# Reading the interface of a minibinder for ribosome-binding factor A

The starting design is a helical minibinder of 67 residues, modelled against ribosome-binding factor A from Cyanophyceae.

Target sequence: MATTRRVARVAELIKREVSNMLLKDIKDDRVGMGMVSVTDAELSGDLQHVKIFVSIYGTEEARAQTMEALASATGFIKREVGQRLSLRRVPEVVFHEDRSFERGVKVLSLINQLSREREERESTAEEKESNSSD

Starting binder: SLKEIIKELYDIAQKLAQENGINLELFQFLEKIKDPEDKFMGVLFVLFLILKEIAKQEKRKEEEENQ

A model of the two together, with the target as the first chain:
Amino acid sequence: MATTRRVARVAELIKREVSNMLLKDIKDDRVGMGMVSVTDAELSGDLQHVKIFVSIYGTEEARAQTMEALASATGFIKREVGQRLSLRRVPEVVFHEDRSFERGVKVLSLINQLSREREERESTAEEKESNSSD
Amino acid sequence: SLKEIIKELYDIAQKLAQENGINLELFQFLEKIKDPEDKFMGVLFVLFLILKEIAKQEKRKEEEENQ
């Protein structure tokens, strides 16, 4: 059983190594475009499983293709992590998509739509008030 | 203008990344974007990632201080 401090430290090391691999070492058109970023890594307490969260910039189709490419690359990534960090037992790697940016963009779009609707109501109210005054 | 806003946000993001030890290679894909509206969204994406990382670094510092 590993301590919470050790689990967090190893998770951070894995996060940094996978980030470097995605930026520099993977030569897949779906992944190596610099549009993929590792945002978090969650390592299990027994050090046998790691969830790697990625944010992807692009269309829904490009995101799906990227996730498929990452899934195909998990064996290579696991092997490289083990070698670069000199791990005796290398955790199984699973990729998860971090969609928080897309959720933020959707919220901003809603705020903009509500602001435009308010301006339209205010413009309509001004026309009615002006017509009434006449 | 949109071009001026993109430049200002890019400069802010780059400064934040440098001050917080965040890898500047994150910015490389922005050079490939030609359309100003797409580039604006790309800069927002990068800034968002930097802010998330800073928040995580602050949380780790608090945990280390409590231990």
């Amino acid at each position: 059983m590993a301590t919470t401090r050790r689990v967090a430290r190893v998770a951070e090391l894995i996060k940094r190594e996978v980030s470097n691999m995605l930026l520099k070492d993977i030569k897949d058109d779906r992944v190596g475009m610099g549009m993929v970023s590792v945002t978090d890594a969650e390592l299990s307490g027994d050090l046998q499983h790691v969830k790697i969260f990625v944010s992807i910039y692009g269309t829904e189709e490009a995101r799906a293709q990227t996730m498929e490419a990452l899934a195909s690359a998990t064996g290579f990534i696991k092997r490289e992590v083990g070698q670069r960090l000199s791990l005796r037992r290398v955790p199984e790697v699973v990729f998860h998509e971090d969609r928080s940016f897309e959720r933020g963009v959707k919220v901003l779009s809603l705020i903009n739509q509500l602001s435009r609707e308010r301006e339209e109501r205010e413009s309509t109210a001004e026309e009615k008030e002006s017509n009434s005054s006449d | 203008s949109l071009k001026e806003i993109i430049k200002e946000l890019y400069d802010i993001a780059q400064k934040l990344a440098q001050e917080n030890g965040i890898n500047l290679e994150l910015f490389q894909f922005l050079e490939k974007i030609k359309d100003p509206e797409d580039k604006f969204m790309g800069v927002l994406f990068v800034l968002f990632l930097i802010l998330k990382e800073i928040a995580k670094q602050e949380k780790r510092k608090e945990e280390e201080e409590n231990q």

Every structure and binding change here is a computational prediction, not an experimental observation.

The binder lays its third helix across the target's β-strands and neighbouring helices. Binder Met41, Leu44, Phe45 and Phe48 gather around target Phe101, and Phe45 also rests on the target strand from Ser55 to Tyr57. Further along, binder Lys52, Glu53, Lys56 and Arg60 form salt bridges with target Asp98, Lys15, Asp40 and Glu12, respectively. From the second helix, Phe29 leans on target Met35 and Tyr57.

Each step makes one or more swaps in the baseline, the best binder so far, and is judged against it.

## Step 1: p.Phe48Gln

If p.Phe48Gln is applied to the binder, predicted binding drops sharply. Phe48 lies against target Ser100 and Phe101, whereas the glutamine variant cannot be placed reliably. A flexible, polar amide is probably a poor substitute for a ring beside the target's phenylalanine. The baseline stands.

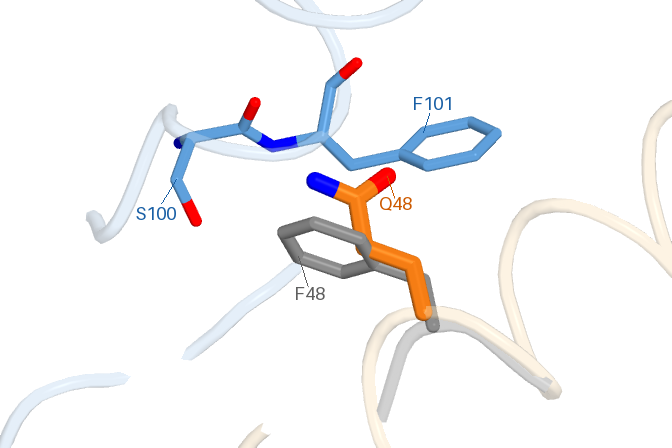
p.Phe48Gln overlaid on the earlier pose, with the old side chain gray, the new one orange, and target Ser100 and Phe101 blue. These views use one predicted model apiece and draw its polar contacts as dashes; only those that persist from model to model count as bonds in the text.

## Step 2: p.Lys52Tyr

With p.Lys52Tyr, the modelled binder appears to hold the target less tightly. Lys52 pairs with target Asp98 and hydrogen-bonds to Ser100. The variant's pose is uncertain, but neutral tyrosine cannot make that salt bridge, which suggests the charge matters. Lysine stays.

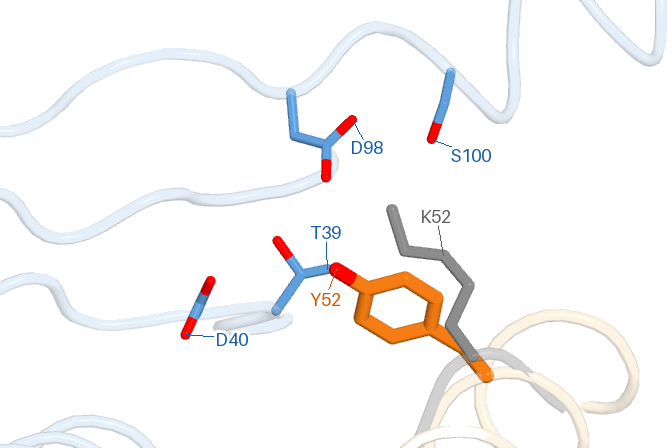
p.Lys52Tyr near target Thr39, Asp40, Asp98 and Ser100.

## Step 3: p.Phe45Ile/p.Gln67Tyr

When introduced together, these swaps severely impair predicted binding. Phe45 spans the target strand and Phe101, while Gln67, at the binder's tail, only grazes target Arg5. No dependable pose emerges. Losing the central ring seems the likelier cause, though the pair does not isolate it. Neither swap is kept.

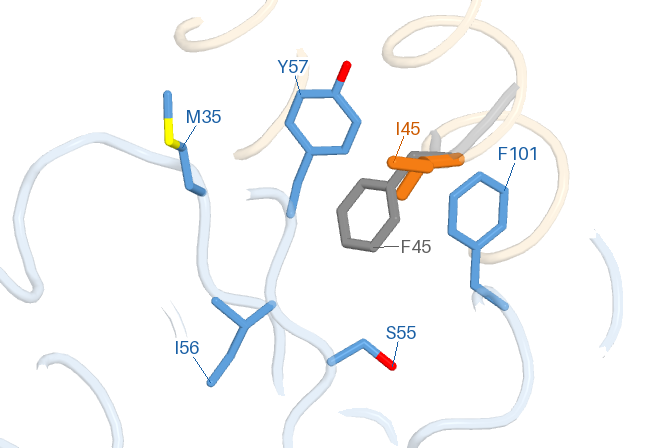
p.Phe45Ile overlaid on the earlier pose, among target Met35, Ser55, Ile56, Tyr57 and Phe101.

## Step 4: p.Phe29Lys/p.Phe45Trp

p.Phe29Lys/p.Phe45Trp: a better binder, by prediction. Trp45 keeps the phenylalanine's contacts, extends to target Met35, Val36 and Ser37, and hydrogen-bonds to Ser55. Lys29 gives up target Tyr57 but stays on Met35 and bonds to the backbone of Gly34. Binder Asp38 meanwhile gains packing and a further hydrogen bond with Tyr57.

Tryptophan's broad ring and NH donor plausibly suit this partly polar sheet, although either swap could contribute. Both enter the baseline.

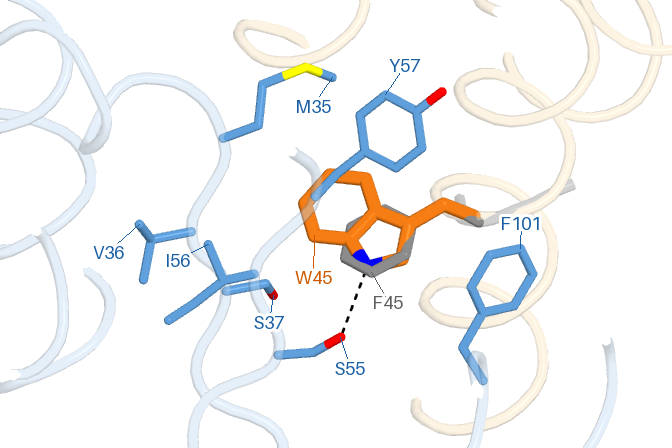
p.Phe45Trp against target Met35 to Ser37, Ser55 to Tyr57, and Phe101.

## Step 5: p.Lys56Gln

The computed consequence of p.Lys56Gln is stronger binding. Lys56 has a salt bridge with target Asp40, but also sits near the positive Lys15. Glutamine instead hydrogen-bonds to Lys15 and the backbone of target Thr39. Turning a repulsive neighbour into a partner seems worth more than the salt bridge, even with binder Arg60 now close to Lys15. Gln56 is carried forward.

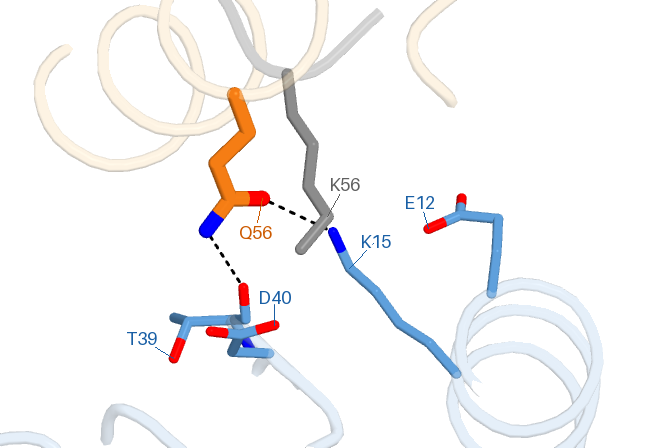
p.Lys56Gln among target Glu12, Lys15, Thr39 and Asp40.

## Step 6: p.Asn23Ser/p.Gly42Ala/p.Phe48Tyr/p.Ile50Val

If these swaps are introduced, binding is expected to improve. On the third helix, Ala42 offers a methyl group to target Tyr57, where glycine makes only a backbone hydrogen bond. Tyr48 retains the packing against target Ser100 and Phe101 and bonds to Ser100, while binder Lys52 loses its own bond there.

Binder loop position 23 remains marginal, and position 50 has no lasting target contact in either form. The gain cannot be assigned to one swap, and all four join the baseline.

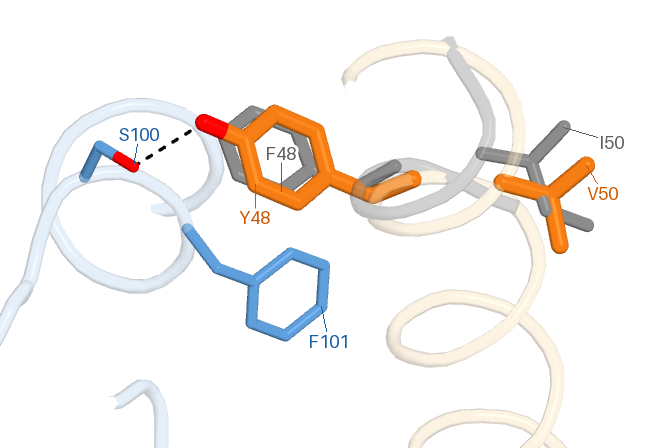
p.Phe48Tyr/p.Ile50Val with target Ser100 and Phe101.

## Step 7: p.Leu30Arg/p.Tyr48Phe

If this pair is applied, predicted binding goes down. On the second helix, Arg30 touches target Met35 as leucine does, but brings a charge to a greasy contact. Phe48 keeps its packing and loses the hydrogen bond to target Ser100. At target Ser37, binder Phe27 gains contact and Leu49 loses it. Either swap might be responsible, and both are dropped.

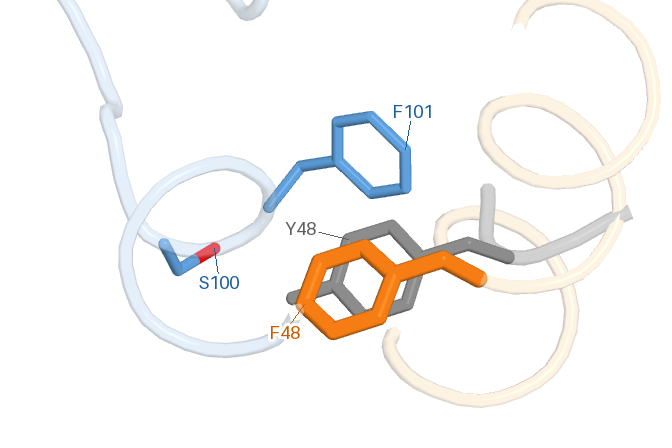
p.Tyr48Phe beside target Ser100 and Phe101.

## Step 8: p.Leu30Tyr/p.Gln56Trp

With these swaps, the binder is predicted to bind far less tightly. Tyr30 hardly reaches target Met35, on which leucine rests. Trp56 lies against target Glu12 and Lys15 and bonds to Asp40, but forfeits glutamine's bonds to Lys15 and Thr39. Bulky rings may fit poorly at either site, so the baseline's smaller residues remain.

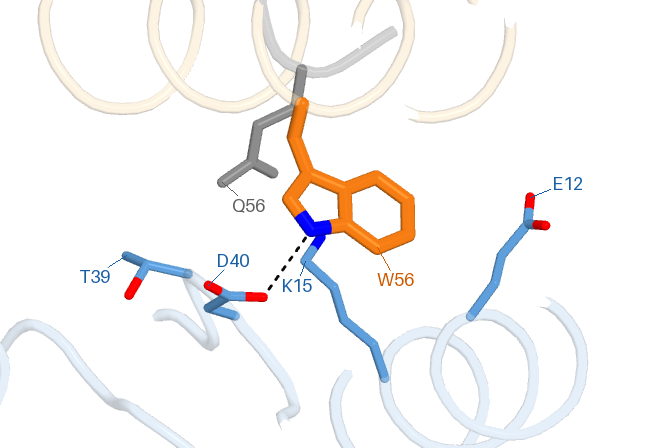
p.Gln56Trp among target Glu12, Lys15, Thr39 and Asp40.

## Step 9: p.Glu25His/p.Ile33Ser

When introduced into the binder, this pair impairs modelled binding. Glu25, on the second helix, touches target Leu23 and Lys24, whereas histidine keeps only Leu23. In the following loop, Ser33 loses isoleucine's faint contact with target Met35. Small losses at the rim, including an acid near a lysine, may add up. The baseline is unchanged.

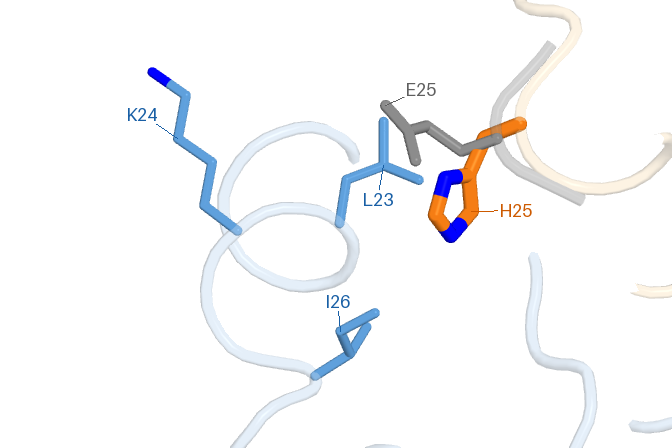
p.Glu25His near target Leu23, Lys24 and Ile26.

## Step 10: p.Trp45Tyr/p.Glu53Trp

p.Trp45Tyr/p.Glu53Trp: a much worse binder in the prediction. The swaps shrink the central ring and remove Glu53's salt bridge with target Lys15, along with its repulsion from Glu12. Without a trustworthy pose, contacts cannot show which change hurts. Neither is retained.

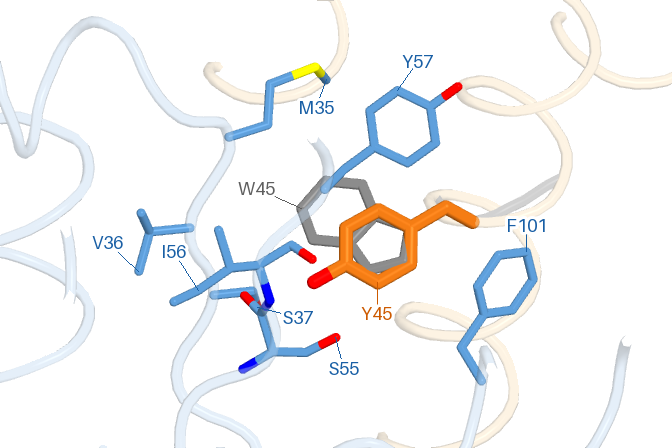
p.Trp45Tyr overlaid on the earlier pose, with target Met35 to Ser37, Ser55 to Tyr57, and Phe101.

## Step 11: p.Leu26Tyr/p.Lys52Arg

The predicted consequence of this pair is greatly weakened binding. On the second helix, Tyr26 keeps leucine's contact with target Leu23 and adds packing and hydrogen bonds at Val36 and Ser37. Arg52, like lysine, touches target Thr39 and pairs with Asp98. These richer contacts do not explain the loss. The baseline holds.

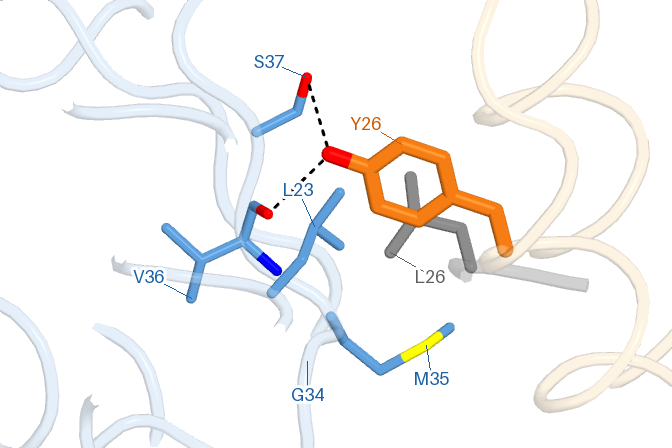
p.Leu26Tyr beside target Leu23 and Gly34 to Ser37.

## Step 12: p.Lys52Arg

If p.Lys52Arg is introduced alone, binding is expected to stay about the same. Arginine preserves the contacts with target Thr39 and Asp98 and adds a hydrogen bond to Ser100. Either positive residue seems to serve, which points to Tyr26 as the likely problem in step 11, perhaps through its bulk. The baseline keeps lysine.

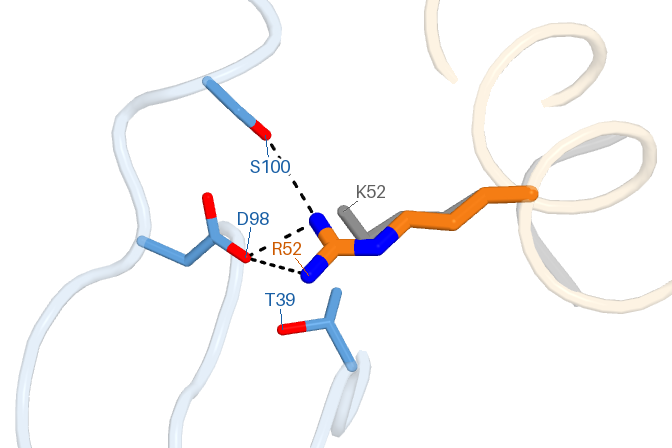
p.Lys52Arg with target Thr39, Asp98 and Ser100.

## Step 13: p.Arg60Met

If p.Arg60Met is applied, computed binding stays roughly flat. Late in the third helix, methionine still lies against target Glu12, shedding both the salt bridge to it and the repulsion from Lys15. Those effects may cancel. Arg60 remains.

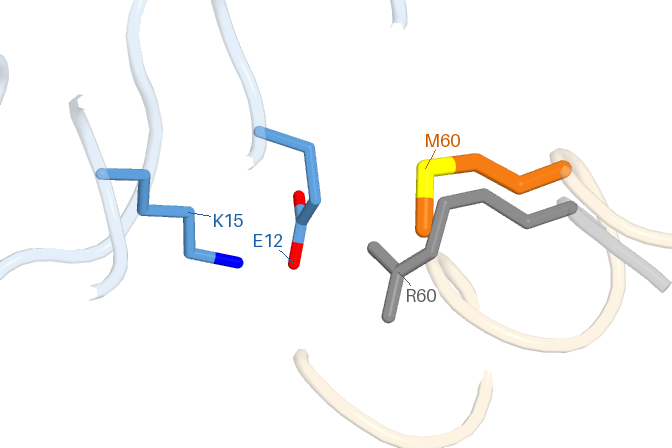
p.Arg60Met beside target Glu12 and Lys15.

## Step 14: p.Trp45Met

With p.Trp45Met, the modelled binder appears to bind much less tightly. Tryptophan bridges the target's strands and Phe101, and the methionine variant finds no reliable placement. This lone swap suggests that hydrophobicity is not enough: a thin, flexible chain lacks the indole's flat surface and its hydrogen bond to target Ser55. Trp45 stays.

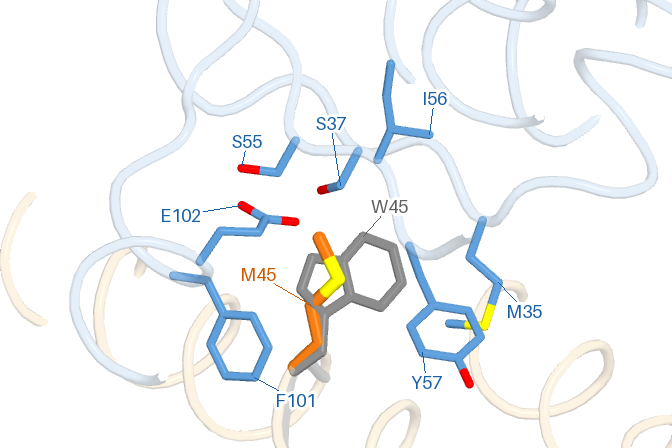
p.Trp45Met among target Met35, Ser37, Ser55, Tyr57 and Phe101.

## Step 15: p.Trp45Tyr/p.Leu49Asn

When introduced together, these swaps badly impair predicted binding. Tyr45 makes hydrogen bonds to the target's strands but no longer packs against Val36 or Ser37. One helical turn away, Asn49 replaces leucine's nonpolar contact at target Ser37 with a polar group. Binder Asp38 loses a bond to target Tyr57, while Lys52 regains one to Ser100.

Burying polar groups costs them their water, and the new bonds may not repay that cost. Both swaps are set aside.

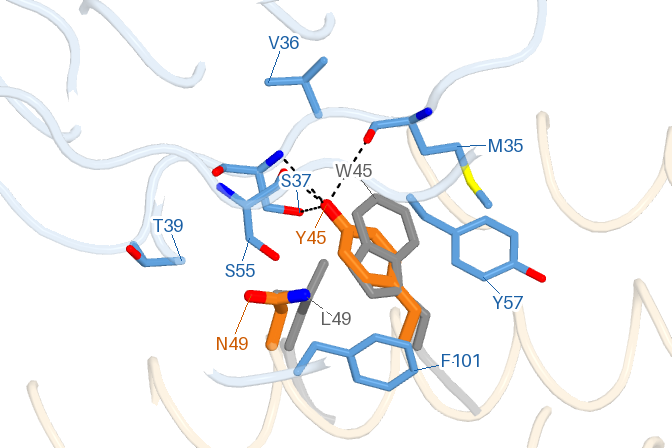
p.Trp45Tyr/p.Leu49Asn with target Met35 to Ser37, Thr39, Ser55, Tyr57 and Phe101.

## Step 16: p.Leu26Ile

p.Leu26Ile: essentially no change in predicted binding. Both side chains rest against target Leu23, so a similarly sized aliphatic residue appears to do the same job. Leu26 is retained.

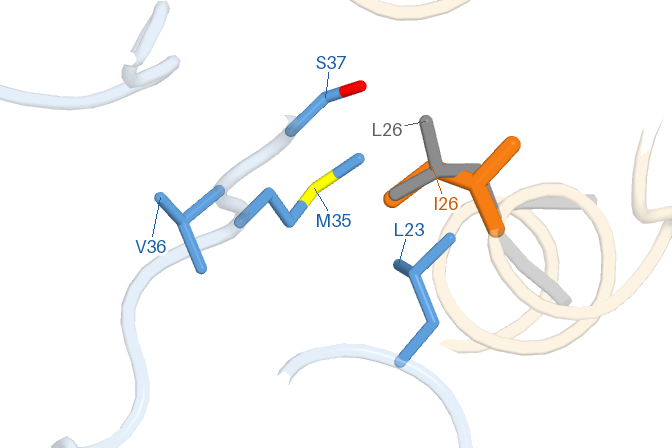
p.Leu26Ile near target Leu23, Met35, Val36 and Ser37.

## Step 17: p.Glu25Ile/p.Leu30Val/p.Trp45Gln/p.Gln56Asn

The computed consequence of these swaps is far weaker binding. They remove the acid beside target Lys24, shorten the side chains facing target Met35 and Lys15, and replace the central indole with an amide. The pose is unresolved. Given step 14, losing Trp45 could be enough, though the others may contribute. None is kept.

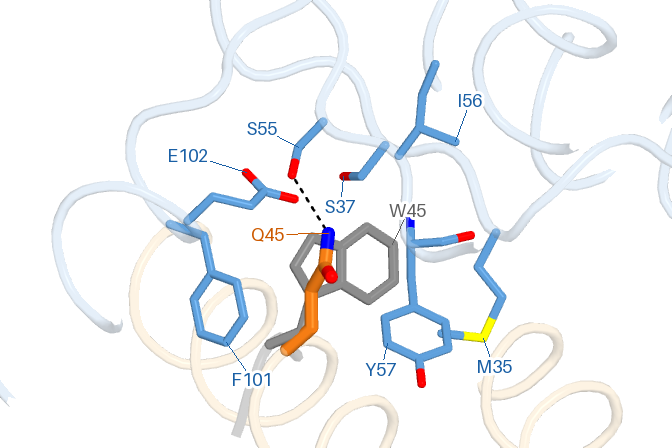
p.Trp45Gln among target Met35, Ser37, Ser55, Tyr57 and Phe101.

## Step 18: p.Asp38Asn/p.Tyr48Phe

If this pair is introduced, binding is predicted to improve. Early in the third helix, Asn38 keeps aspartate's hydrogen bonds to target Tyr57, without the charge or the packing contact. Phe48 stays against target Ser100 and Phe101 without the hydroxyl's bond, and binder Leu49 loses touch with target Ser37.

The contacts offer no clear reason for the gain, although a neutral amide may be easier to bury. Since p.Tyr48Phe also appears in step 7, suspicion there shifts toward Arg30. Asn38 and Phe48 both enter the baseline.

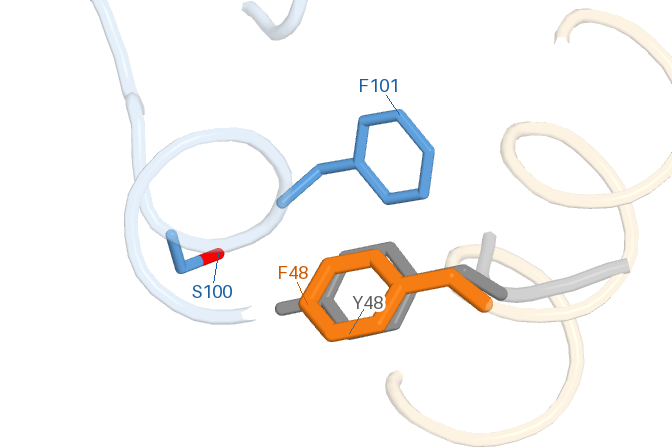
p.Tyr48Phe with target Ser100 and Phe101.

## The resulting design

The design from step 18 is the best overall, with a confidently modelled interface and far better predicted binding than the start. It carries p.Asn23Ser/p.Phe29Lys/p.Asp38Asn/p.Gly42Ala/p.Phe45Trp/p.Ile50Val/p.Lys56Gln.

Final binder: SLKEIIKELYDIAQKLAQENGISLELFQKLEKIKDPENKFMAVLWVLFLVLKEIAQQEKRKEEEENQ

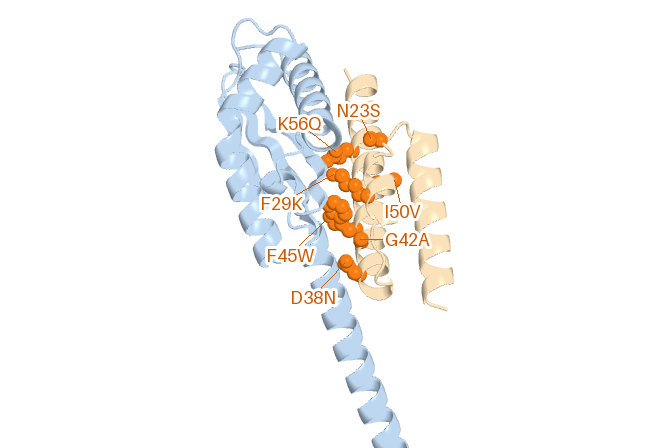
The final complex, with the target pale blue, the binder pale orange, and side chains that differ from the start as orange spheres.

## What this target wants from a binder

The predictions favor an aromatic core: tryptophan at binder position 45, spread over the target's strands and bonded to Ser55, and phenylalanine or tyrosine at 48 against target Phe101. Binder Met41 and Leu44 add nonpolar packing, while Asn38 and Ala42 engage target Tyr57, though their separate contributions are untested.

At the polar end, the predictions favor lysine or arginine at binder position 52 for target Asp98, and neutral glutamine at 56 beside target Lys15. Position 60 tolerates losing its charge to methionine. On the second helix, leucine or isoleucine suits position 26, and the best design keeps Glu25 and Leu30 alongside Lys29.

They argue against shrinking Trp45, replacing the ring at 48 with an amide, removing the charge at 52, or placing lysine at 56. Large aromatics at 26, 30, 53 and 56 are also suspect, although each appears only in combination with another swap.